Client: My target is restriction endonuclease subunit S from Gammaproteobacteria, possibly just one domain: MSNMPKLRFPSFNDIWEKHSISDVLEVIERPLKMLDDEKYSLVTVKRRNEGIVRRDFLYGKEIKVKNQFIVKEKDLLISKRQIVHGAIGIVPAQLDGSIVSNEYHAYHTKDGFDLTYFNYLAKRPNLKKSLFFI

My starting nanobody is: QVQLQESGGGLVQAGGSLRLSCAASGSIFSINDYGWYRQAPGKQRELVAVIDDGVTAYADSVKGRFTISRDNAKNTVYLQMDSLRPEDTAVYYCNAVDYARYDVSYWGQGTQVTVSS

This is the structural model for those sequences.
């Protein structure tokens, strides 16, 4: 069997379904060493594929969930539990360096796969279901 | 303050059924995301099923055999487990995530499920 075909732009339909998610996405973890007196930008990933917004600024002492991770511009950010509702998006530049709890995973696409196109395809119910347990 | 209390675990033969219950109490008004996890000895805790605002999802290992549901009037989440297998043996934990409180998770104490061959 030759290598799996590379993903194509929106003129094609289901090439993604020929790959396992692990062939397309690479997880990125940037653990935060949280400091009580440092202020952090927190974000939320909205449902219905509506993207990522700033939620609040909190000092480390105000954050009960200490196991946080740093996200950067152009990370694909997925809420593990809320992906069924379309909680997936690409981190915009204005939210670079924000933090998320371990409810989220951040990803890049592997070589040969387009992140923006993957995010667009994630509006489809079948892809959301495949992302639930990754 | 949120409290989760599991019940319904026990010993059952392979092919049998059990129904787990998770009664939620306390400051639960804003909580709609509940899940069942399980942890077998020496293994990491794994997510089995989730119900969030009526939408469900399941791990592949239990699809078609397990059903999560919620009775809002009783503030209780259920896991109906059918066609049980020895590999389903684990401590089952109820979980709730409060997104309004910046993803604070609440856990029950767990209920043992043992499936004999």
């Amino acid at each position: 069997m030759s290598n799996m075909p590379k993903l194509r732009f929106p003129s094609f339909n289901d090439i993604w379904e020929k790959h396992s998610i692990s062939d397309v996405l690479e997880v990125i973890e940037r653990p935060l060493k949280m400091l009580d007196d440092e202020k952090y930008s927190l974000v939320t990933v909205k449902r219905r594929n509506e993207g990522i917004v700033r939620r609040d600024f909190l000092y480390g002492k105000e954050i009960k969930v200490k196991n946080q991770f740093i996200v950067k511009e152009k990370d694909l950010l997925i809420s593990k539990r809320q992906i069924v509702h379309g909680a997936i998006g690409i981190v915009p530049a204005q939210l670079d360096g924000s933090i998320v709890s371990n409810e989220y995973h951040a990803y890049h696409t592997k070589d040969g796969f387009d992140l923006t196109y993957f995010n667009y395809l994630a509006k489809r119910p079948n892809l959301k279901k495949s992302l639930f347990f990754i | 303050q949120v409290q989760l209390q599991e019940s319904g675990g026990g010993l059952v033969q392979a092919g049998g059924s059990l129904r787990l219950s998770c009664a939620a109490s306390g400051s639960i008004f804003s909580i709609n995301d509940y899940g069942w996890y399980r942890q077998a000895p020496g293994k990491q805790r794994e997510l089995v099923a989730v119900i969030d605002d009526g939408v469900t999802a399941y791990a592949d290992s239990v699809k078609g055999r397990f059903t999560i549901s919620r009775d809002n009037a009783k503030n209780t989440v259920y896991l109906q487990m059918d066609s049980l297998r020895p590999e389903d043996t684990a401590v089952y934990y109820c979980n709730a995530v409060d997104y309004a409180r910046y993803d604070v998770s609440y856990w029950g104490q767990g209920t043992q499920v043992t499936v004999s061959s």

How does it sit?

Consultant: Numbering each chain sequentially, binder D33, Y37, V50 and N95 surround the target's helical R81. CDR2 meets target R47, V84, H85, F132 and F133, while CDR3 reaches the strand residues L42, R55, D56 and L58. All structures and binding changes here are computed, not measured.

Client: Take G35N, Y99P, Y102L and D103N. On the target, G35 grazes R81, Y99 meets R55, Q82 and E103, Y102 meets L42, R55, D56 and L58, and D103 hydrogen-bonds to S101. Is this mutant a poorer binder?

Consultant: Yes, far poorer in prediction, with no reliable placement on the target. The four replacements can't be judged separately.

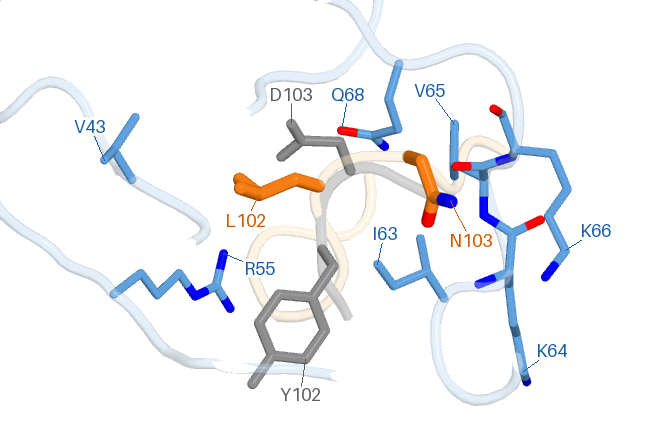
Y102L and D103N overlaid on the parent's pose near target R55 and V65, with old side chains gray, new ones orange and target residues blue. Each close-up shows one of several predicted models, with close polar atoms joined by dashes; the description keeps to bonds found in a majority of the models.

Client: Evaluate G35S alone, at that glancing contact with target R81: better, worse or equivalent?

Consultant: Much worse, as modelled. No dependable pose emerges, so perhaps even a small side chain crowds this spot.

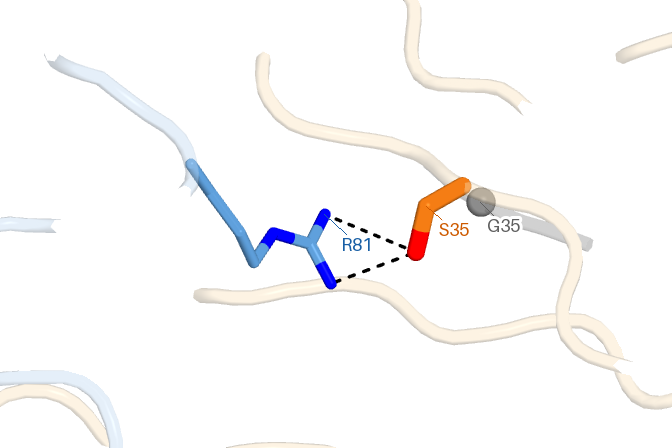
G35S beside target R81.

Client: A59 touches target F133, and N95 hydrogen-bonds to target R81. With A59M, N95Y, Y99Q and D103L, which also alter those CDR3 contacts to target R55 and S101, would binding strengthen?

Consultant: No, it is predicted to weaken sharply, leaving the pose uncertain. Several polar contacts are at stake together.

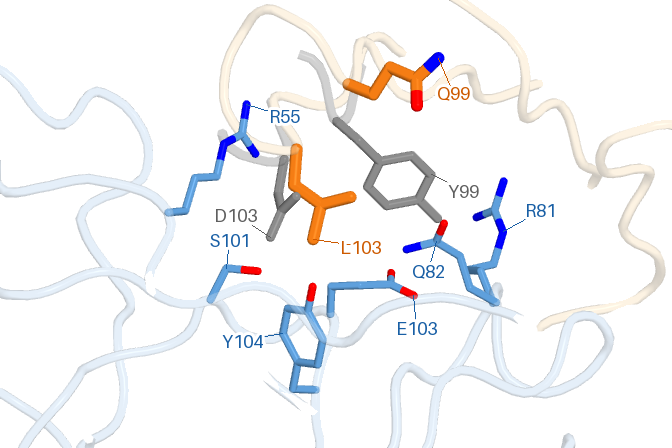
D103L and Y99Q overlaid on the parent's pose near target R55, Q82 and S101.

Client: D52 forms a salt bridge with target R47 and hydrogen bonds with target H85. Would ordering D52M give me a better binder?

Consultant: No, expect a far worse one, with no settled pose. The carboxylate probably matters, since methionine cannot pair with arginine's charge.

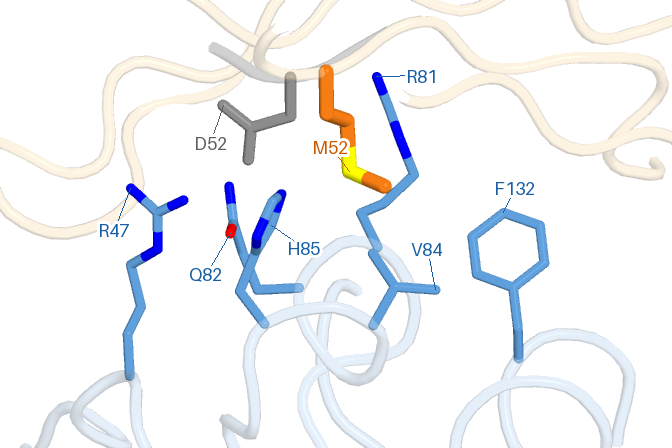
D52M near target R47 and H85.

Client: How is binding affected by D33P, D52T, V55Y and Y99R? On the target, D33 pairs with R81, D52 with R47, V55 lies against V84 and H85, and Y99 against Q82.

Consultant: Very negatively, the predictions say, and no convincing complex forms. Removing two acids and adding arginine plausibly suits this basic surface badly.

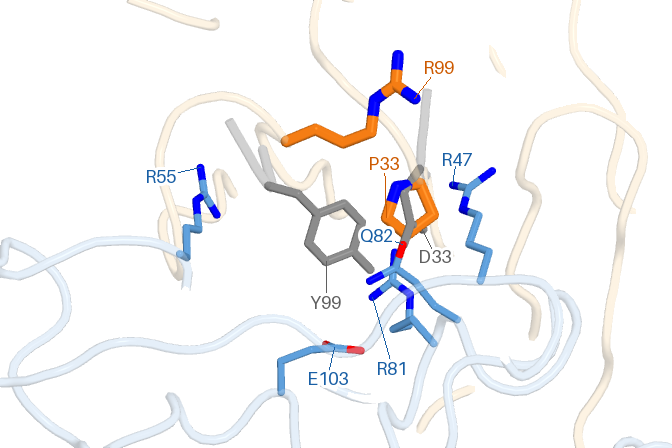
Y99R and D33P overlaid on the parent's pose near target R55, R81 and Q82.

Client: A57 touches target F132 and Y58 brushes target F133. Combine A57P and Y58Q with Y102V and D103N, at the contacts to target L58 and S101. Upgrade or downgrade?

Consultant: A steep predicted downgrade, without a trustworthy pose. Two loops change, so the cause is unclear.

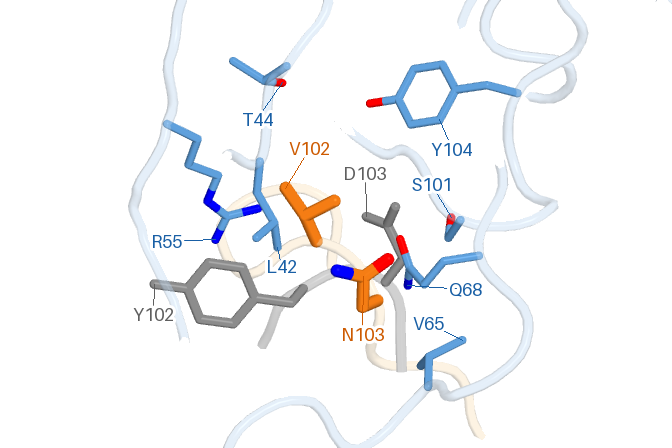
D103N and Y102V overlaid on the parent's pose near target L42, R55 and S101.

Client: Y102 rests against target L42, R55 and L58 and hydrogen-bonds to target D56. Is the Y102A mutant poorer than the parent?

Consultant: Yes, it is computed to be far poorer, and its position is unresolved. Alanine likely leaves that patch uncovered and D56 without its partner.

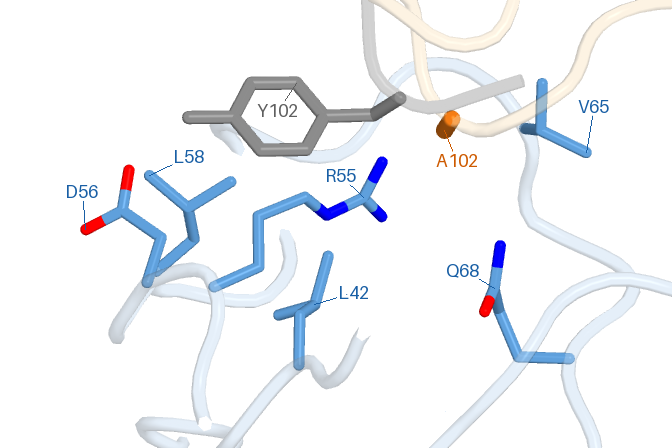
Y102A facing target L42, R55, D56 and L58.

Client: Evaluate N95R, replacing the framework-adjacent hydrogen-bond partner of target R81.

Consultant: Predicted binding is much worse, with no credible pose. A bulky cation beside R81 probably brings crowding and repulsion.

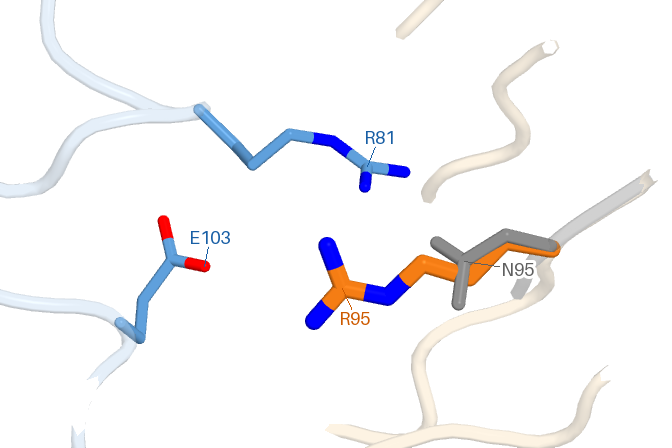
N95R overlaid on the parent's pose near target R81 and E103.

Client: S30 and T56 make no lasting target contact, A57 touches target F132, and Y58 skims target F133. Would S30T, T56E, A57V and Y58I strengthen binding?

Consultant: Yes, predicted binding strengthens, and this mutant becomes the parent. V57 reaches target V84, F132 and F133. T30 and E56 stay clear, I58 still only skims F133, and D52 loses its packing against target H85 but keeps the hydrogen bonds. Valine filling a hydrophobic patch is the likeliest explanation, though no mutant isolates it.

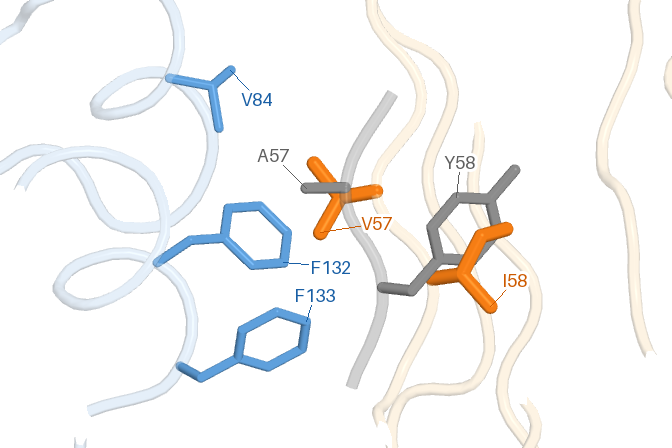
A57V and Y58I near target V84, F132 and F133.

Client: Y34 makes only slight contact with target R81. Would ordering Y34L improve on this parent?

Consultant: No, it models as far worse and cannot be placed reliably. The contacts don't explain that; the ring may support the nanobody's own structure.

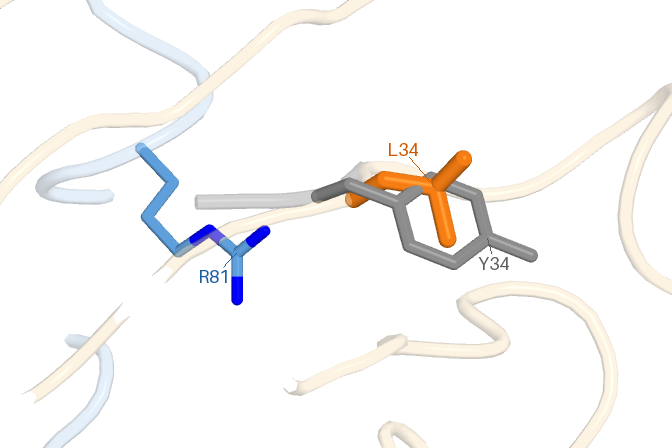
Y34L near target R81.

Client: What about G35R, A59I, N95D and D103G? G35 and N95 adjoin target R81, A59 now just brushes target F133, and D103 meets target S101 and E103.

Consultant: The predicted effect is strongly negative, with no clear pose. Losing the glycine might suffice, given G35S, but the other replacements could contribute.

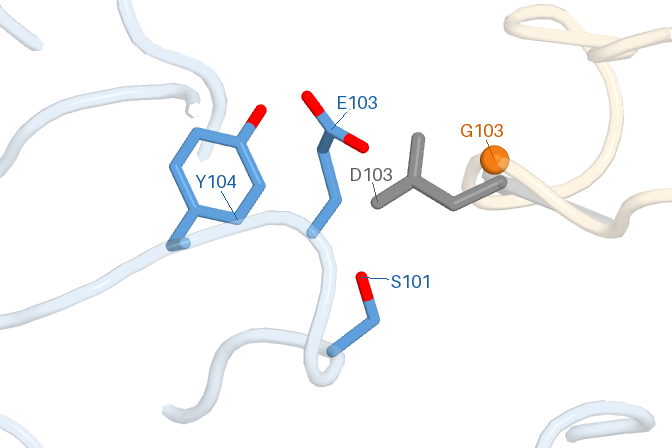
D103G overlaid on the parent's pose near target S101, E103 and Y104.

Client: Y34 grazes target R81, D52 holds target R47 and H85, and the backbones of Y99 and A100 bond to target R55. Are Y34V, D52Y, Y99F and A100L an upgrade or a downgrade?

Consultant: A large downgrade in the model, with the pose in doubt. Positions 34 and 52 each resist a single replacement, so this says little about the other two.

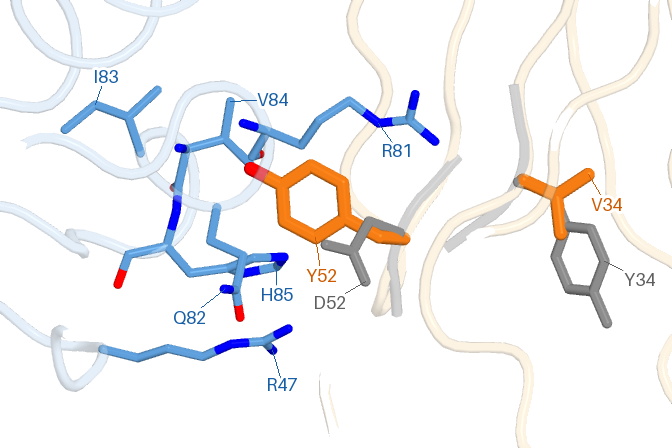
D52Y and Y34V overlaid on the parent's pose near target R47, R81 and H85.

Client: Back to Y102, against target L42, R55, D56 and L58. Is the Y102R mutant a poorer binder?

Consultant: Yes, much poorer by prediction, and without a secure pose. Arginine could in principle pair with D56, but would also face R55. With alanine also disfavored, the site seems to want tyrosine's ring and hydroxyl.

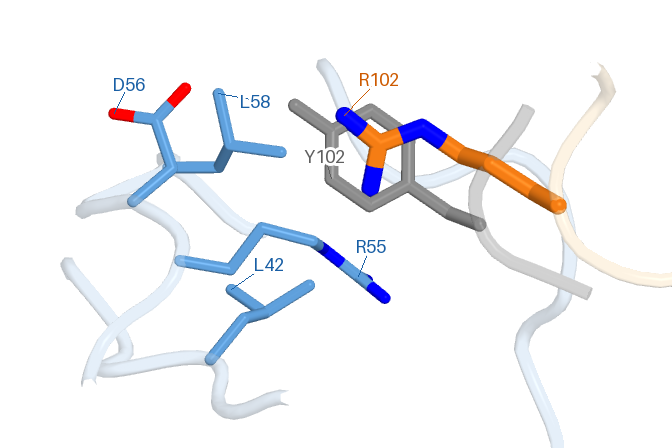
Y102R facing target L42, R55, D56 and L58.

Client: Evaluate E56T, V57G, I58Y and D103E. On the target, E56 has no steady partner, V57 contacts V84, F132 and F133, I58 grazes F133, and D103 meets S101 and E103.

Consultant: Far worse, as computed, with no dependable placement. Glycine would empty the hydrophobic patch, and the longer acid might miss S101; either could be responsible.

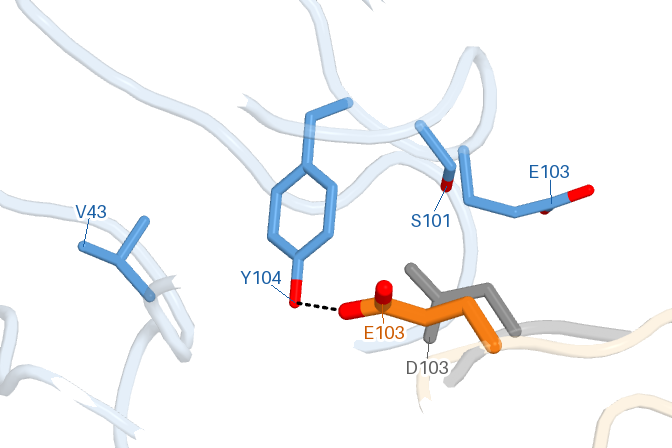
D103E near target S101, E103 and Y104.

Client: V97 only just reaches target R81. If the binder carried V97I, would binding get stronger?

Consultant: Yes, it is expected to, and this mutant is the new parent. I97 nestles against target R81 and E103. The extra carbon probably fills a gap along their side chains without adding charge.

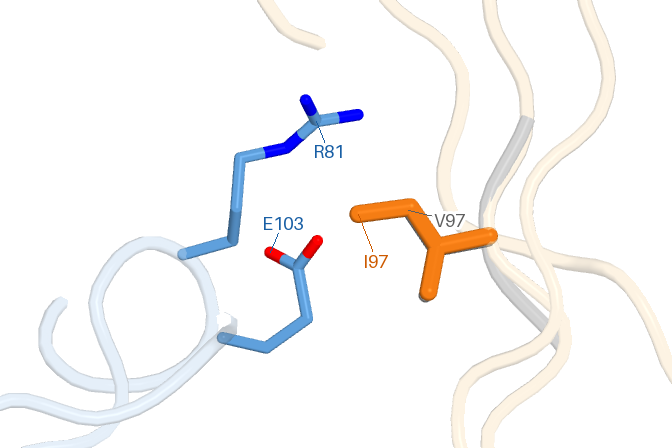
V97I beside target R81 and E103.

Client: V55 lies against target V84 and H85. Would ordering V55K give me a better binder?

Consultant: No, a far worse one is predicted, with no firm pose. This site presumably favors a compact nonpolar residue over a long, charged one.

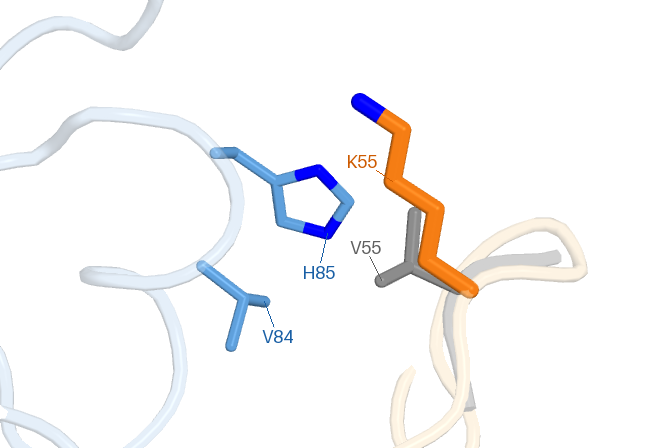
V55K overlaid on the parent's pose near target V84 and H85.

Client: Which design comes out best overall?

Consultant: The one carrying S30T, T56E, A57V, Y58I and V97I: QVQLQESGGGLVQAGGSLRLSCAASGSIFTINDYGWYRQAPGKQRELVAVIDDGVEVIADSVKGRFTISRDNAKNTVYLQMDSLRPEDTAVYYCNAIDYARYDVSYWGQGTQVTVSS

Its predicted binding is far better than the start's, though the interface is modelled with only moderate confidence.

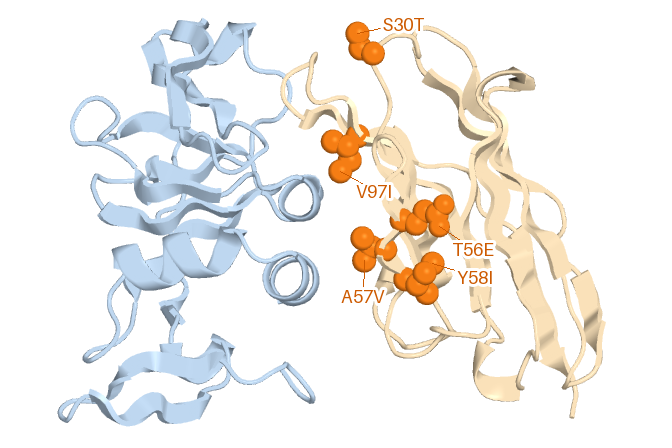
The final complex, target pale blue and binder pale orange, with side chains changed from the start as orange spheres.

Client: So what does this target want?

Consultant: The predictions favor acids at binder 33, 52 and 53 facing target R81 and R47, with binder Y37 and N95 hydrogen-bonding to R81 and I97 alongside it. They favor nonpolar side chains at binder 47, 50, 55 and 57 over target V84 and the phenylalanines, and tyrosine at binder 102 across target L42, R55, D56 and L58. Binder Y34 and G35 look best kept despite their slight contacts. Binder Y99, A100 and D103 supply further hydrogen bonds, but are never changed alone, so their importance is less certain.

The predictions disfavor removing the acid at binder 52 or putting positive charge at binder 55, 95 or 102. The modelled gains come with slightly larger hydrophobic side chains that leave the polar network intact.